Researcher: The target is rubrerythrin, or possibly one domain of it, and the binder is a nanobody.

Target sequence: MIKKYSKLMIEEITSADNYINMACKMKSTDEETAENFFEMAKQELHHKDILDHALKNIIDECEDENKAEAMNVIYDFMKDIIADMEAPVLAKMKTFN

Starting nanobody: QVQLQESGGGLVQPGGSLRLSCAASGSITDDDIVGWYRQAPGKQREPVAISLTTRITNYAEPVKGRFTISRDNAQNKVYLQMNSLKPEDTAVYYCWLFDDETLEFSWGQGTQVTVSS

With residues numbered sequentially along each chain, where is the site?

Modeller: It is mostly helical, taking in the target's N-terminus, from Met1 to Ile10, and its stretch from Asn66 to Met85. The structures and outcomes all come from computed predictions of the interface, not from measurements. Each candidate is compared with the reference, the best design so far.

Researcher: What happens with Leu52Val/Phe98Leu, in the nanobody's CDR2 and CDR3?

Modeller: Computed binding goes down, and the candidate cannot be placed reliably. In the reference, Leu52 makes a backbone hydrogen bond to target Lys3, while Phe98 lies against target Ile2, Met71 and Ile74. Leucine may cover that hydrophobic patch less well, though the replacements arrive together.

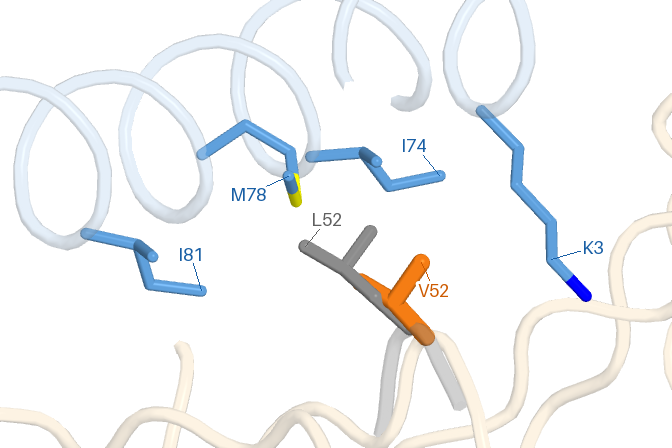
Leu52Val near target Lys3, Ile74, Met78 and Ile81, with the old side chain gray, the new one orange and target residues blue. Only one of the repeated predictions is pictured each time, with dashes for its possible hydrogen bonds; only those that persist from model to model count as bonds in the text.

Researcher: And Ile50Met/Asp100Glu, in the same loops?

Modeller: The modelled interaction gets weaker, with no dependable pose. The original Ile50 rests on target Ile74 and Phe77. Asp100 nestles against the target's first residues and hydrogen-bonds to the backbone of Ile2, Lys3 and Lys4. Either replacement could be responsible.

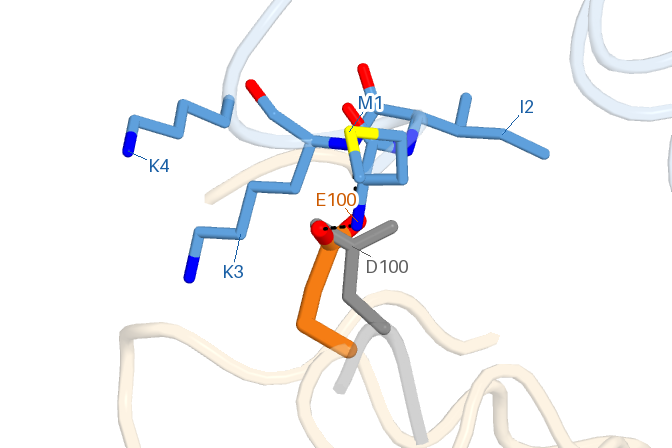
Asp100Glu beside target Met1, Ile2, Lys3 and Lys4.

Researcher: What does Asp100Gln do?

Modeller: Computed binding falls, and the placement is uncertain. Aspartate's short carboxylate suits the exposed backbone NH groups at the start of a target helix. Glutamine, longer and neutral, probably caps them less well.

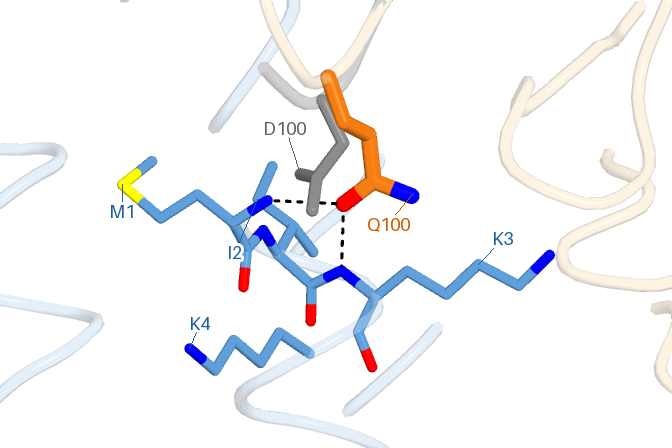
Asp100Gln with target Met1 through Lys4.

Researcher: How about Leu103Ile, in CDR3?

Modeller: Computed binding is essentially unchanged. Leucine grazes target Met1 and Lys67, whereas isoleucine packs against target Lys67 and Met71. The nanobody's Asp31 and Asp32 gain salt bridges, but its Asp30 and Leu52 lose hydrogen bonds to target Lys3, so the changes may cancel.

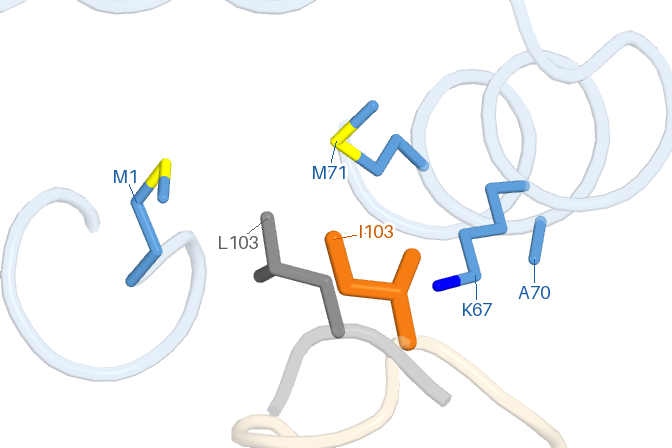
Leu103Ile among target Met1, Lys67, Ala70 and Met71.

Researcher: And Asp100Val/Leu103Tyr?

Modeller: The modelled interaction weakens, leaving no trustworthy pose. Valine's side chain cannot make aspartate's hydrogen bonds to the target backbone, a plausible cause, but the bulky tyrosine may contribute.

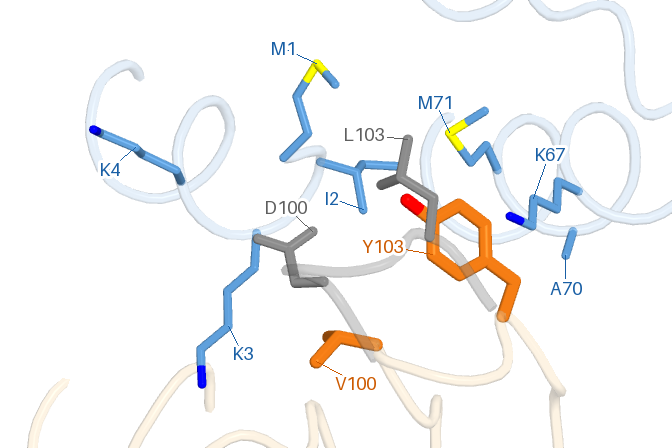
Asp100Val/Leu103Tyr with target Met1 through Lys4, Lys67, Ala70 and Met71.

Researcher: What about Asp100Glu by itself?

Modeller: Computed binding goes down, and the pose is unresolved. Glutamate keeps the charge but adds a carbon, which suggests that capping the target helix depends on precise reach.

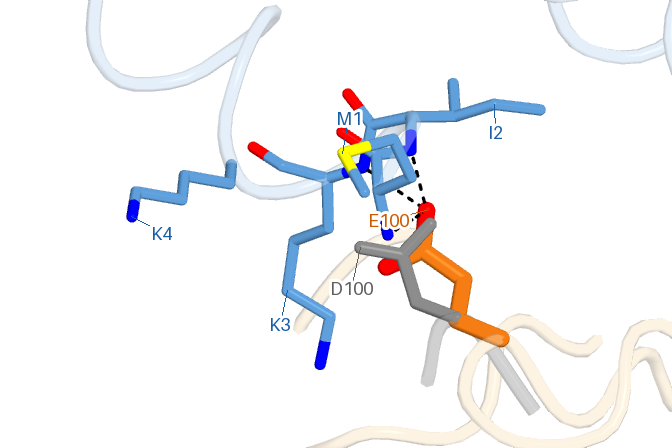
Asp100Glu next to target Met1 through Lys4.

Researcher: How does Ile50Arg/Phe98Leu fare?

Modeller: The modelled interaction gets much weaker, with no reliable placement. Arginine would bring a charge to target Ile74 and Phe77, while leucine removes the ring from the neighbouring hydrophobic patch. Their effects cannot be separated.

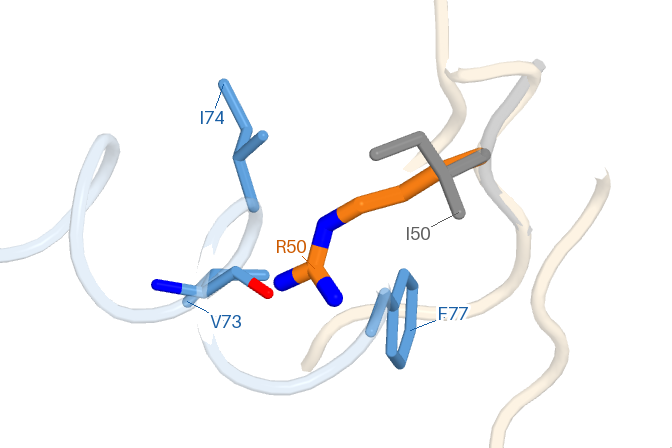
Ile50Arg, laid onto the reference pose, near target Val73, Ile74 and Phe77.

Researcher: And Asp32Ser, in CDR1?

Modeller: Computed binding holds steady. Serine keeps the backbone hydrogen bond to target Lys3, so the acidic side chain looks dispensable. The nanobody's Leu52 also picks up target Met78, without evident benefit.

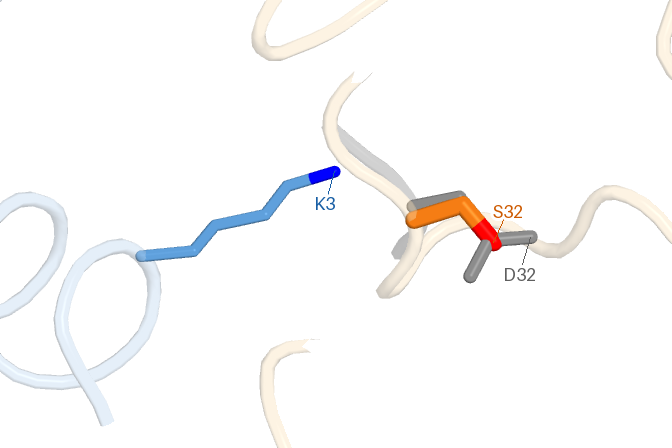
Asp32Ser beside target Lys3.

Researcher: What does Leu52Val do alone?

Modeller: The modelled interaction stays about the same. Valine retains the backbone bond to target Lys3 and packs against that lysine and target Met78. This points to Phe98Leu, alone or in combination, as the problem in their earlier pairing.

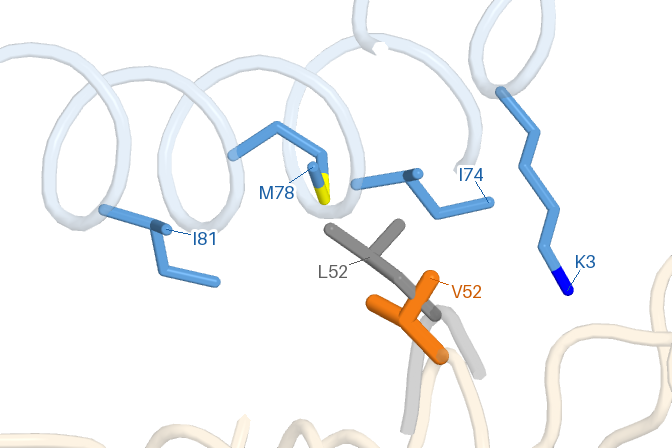
Leu52Val with target Lys3, Ile74, Met78 and Ile81.

Researcher: And Asp100Tyr?

Modeller: Computed binding drops sharply, and no convincing pose emerges. A large, neutral ring is presumably ill suited to the spot where aspartate meets the target backbone.

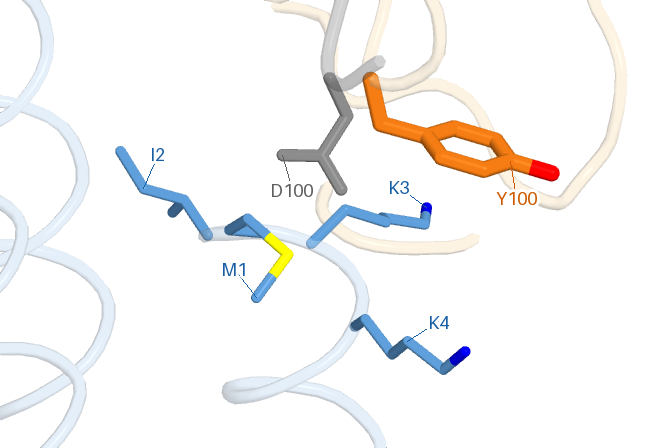
Asp100Tyr at target Met1 through Lys4.

Researcher: What comes of Asp31Glu/Leu103Met, in CDR1 and CDR3?

Modeller: Computed binding goes up, and this candidate becomes the reference. Asp31 only brushes target Lys3, but the longer glutamate forms a salt bridge with target Lys7. Flexible Met103 goes beyond leucine's light touch, packing against target Met1, Ile58 and Met71 and making a backbone hydrogen bond to target Lys67. Either or both may help.

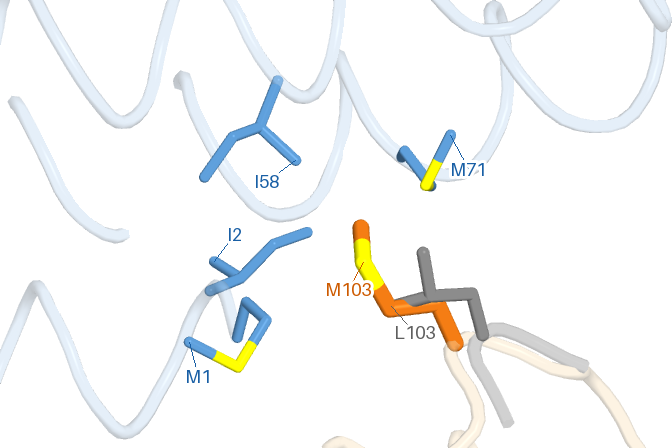
Leu103Met among target Met1, Ile2, Ile58 and Met71.

Researcher: And Asp32Phe/Leu52Ala?

Modeller: The modelled interaction gets stronger, so both replacements join the reference. Phe32 hardly reaches target Lys3, much like the aspartate it replaces. Ala52 keeps the backbone bond to Lys3 and contact with target Met78, but gives up target Ile81. The nanobody also loses Glu31's salt bridge and Met103's contact with target Ile58. These contacts do not explain the gain.

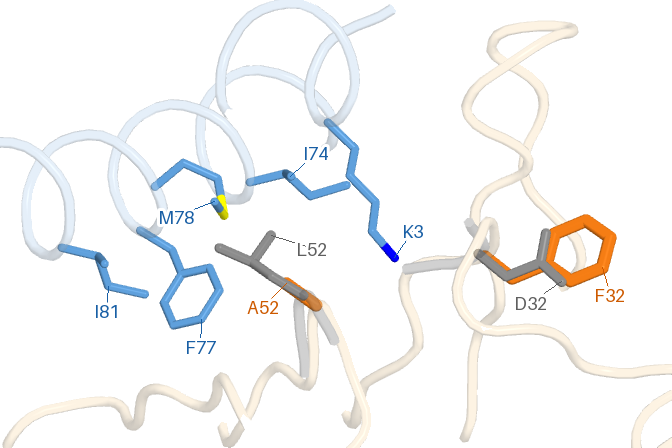
Asp32Phe/Leu52Ala with target Lys3, Ile74, Phe77, Met78 and Ile81.

Researcher: What about Ile50Thr/Asp100Gln?

Modeller: Computed binding goes down steeply, without a credible pose. Asp100 in this reference hydrogen-bonds to the target backbone from Met1 through Lys4, and glutamine has already proved unfavourable alone. Threonine may add to the loss by offering target Ile74 and Phe77 less hydrophobic surface.

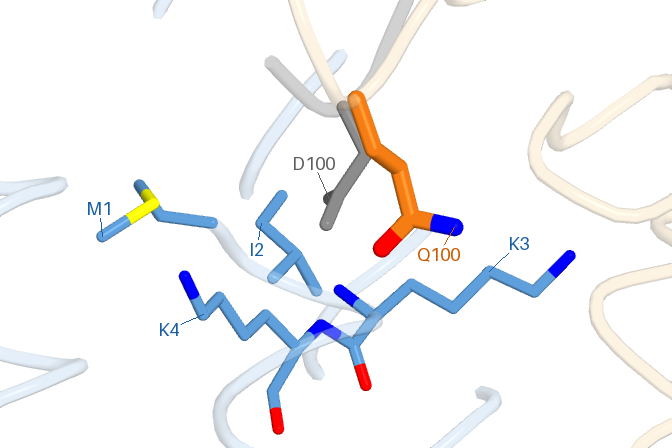
Asp100Gln, laid onto the reference pose, beside target Met1 through Lys4.

Researcher: And Ile33Thr/Ile50His, in CDR1 and CDR2?

Modeller: The modelled interaction becomes far weaker. Thr33 keeps target Ile74 but loses target Lys3, while His50 keeps target Phe77 but loses Ile74. The nanobody's Trp107 also leaves target Ala70, although Phe32 gains a backbone bond to Lys3. Two more polar side chains around Ile74 may be too costly.

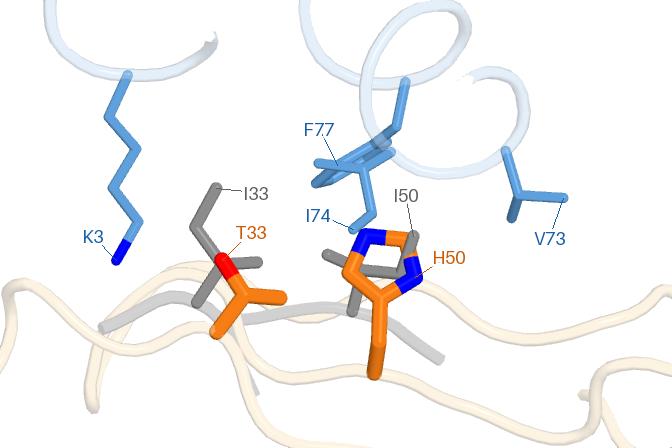
Ile33Thr/Ile50His near target Lys3, Val73, Ile74 and Phe77.

Researcher: How does Glu31Tyr/Ile50His compare?

Modeller: Computed binding hardly moves. Tyr31, like the glutamate, just skims target Lys3, and His50 again keeps only target Phe77. The nanobody's Ile56 gains Phe77, while Ala52 and Trp107 lose packing. Histidine is tolerated here, which suggests that Ile33Thr, or that particular pairing, causes the previous drop.

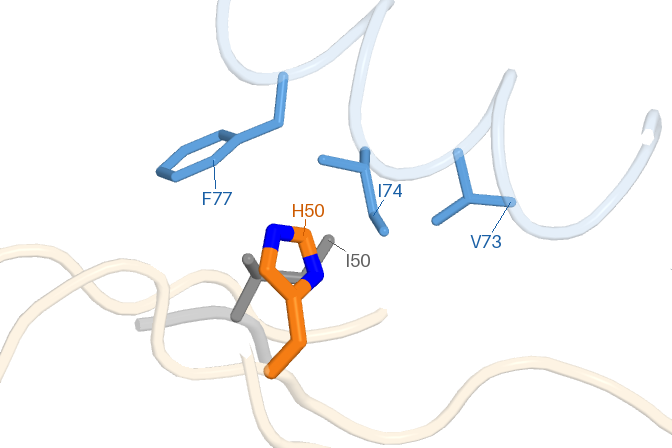
Ile50His with target Val73, Ile74 and Phe77.

Researcher: And Thr57Val, in CDR2?

Modeller: The modelled interaction is about as strong as before. Both side chains sit at the fringe of target Ile81, so swapping a hydroxyl for a methyl probably matters little.

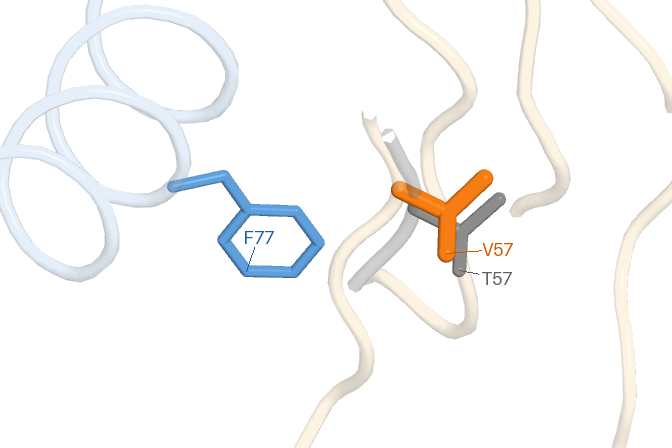
Thr57Val near target Phe77.

Researcher: What does Glu31Lys do?

Modeller: Computed binding stays level. The slight contact with target Lys3 fades, and the nanobody's Tyr37 gains target Val73. Tolerance of a reversed charge implies that position 31 contributes little in this reference.

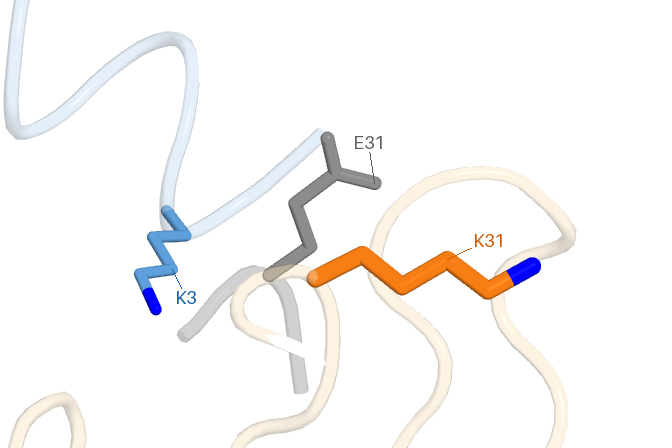
Glu31Lys near target Lys3.

Researcher: And Phe105Asn, in CDR3?

Modeller: The modelled interaction gets stronger, making this the reference. Phenylalanine packs against target Lys67, Ala70, Met71 and Ile74, whereas asparagine only grazes target Asn66 and Ala70. The nanobody's Phe32 and Ala52 gain contacts with target Lys3, and Arg55 reaches target Met85, while Phe98 and Met103 lose some contacts. Removing the ring may let the nanobody settle differently, but the contacts give no clear reason.

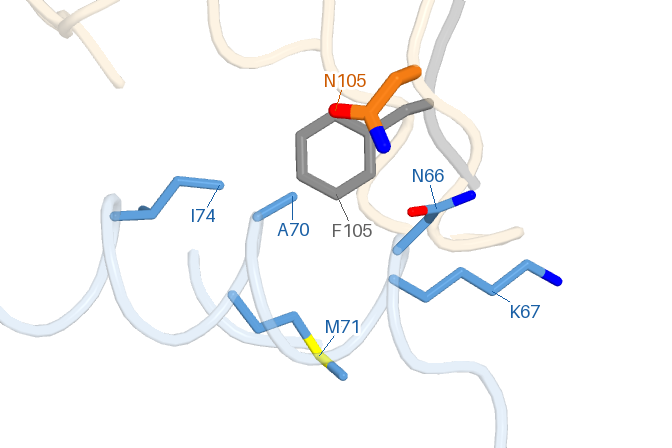
Phe105Asn with target Asn66, Lys67, Ala70, Met71 and Ile74.

Researcher: Which design is best overall?

Modeller: The one carrying Asp31Glu/Asp32Phe/Leu52Ala/Leu103Met/Phe105Asn. Its computed binding is far stronger than the starting nanobody's, though the predicted interface is only moderately confident.

Final nanobody: QVQLQESGGGLVQPGGSLRLSCAASGSITDEFIVGWYRQAPGKQREPVAISATTRITNYAEPVKGRFTISRDNAQNKVYLQMNSLKPEDTAVYYCWLFDDETMENSWGQGTQVTVSS

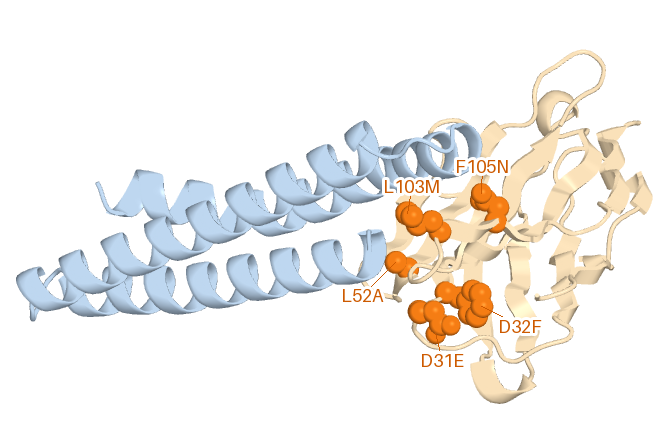
The whole final complex, with the target pale blue, the nanobody pale orange and side chains that differ from the start as orange spheres.

Researcher: What does this target want from a binder?

Modeller: The predictions most clearly favour aspartate at nanobody position 100, against the backbone at the target's N-terminus. They also favour hydrophobic cover for target Met71, Val73, Ile74 and Phe77, supplied by the nanobody's Ile33, Pro47, Ile50, Trp96 and Phe98. Nanobody positions 30, 32 and 52 hold target Lys3 through backbone bonds, and 32 and 52 accept varied side chains. Nanobody Asn58 bonds to the backbone of target Phe77, and Glu104 pairs with target Lys67, though neither is varied.

The preferred design has methionine at 103 and alanine at 52, each introduced with another replacement, and a small polar asparagine at 105. Positions 31 and 57 appear permissive. The predictions argue against replacing Asp100, even with glutamate. Less firmly, since these occur only in pairs, they disfavour leucine at 98, threonine at 33 and arginine at 50.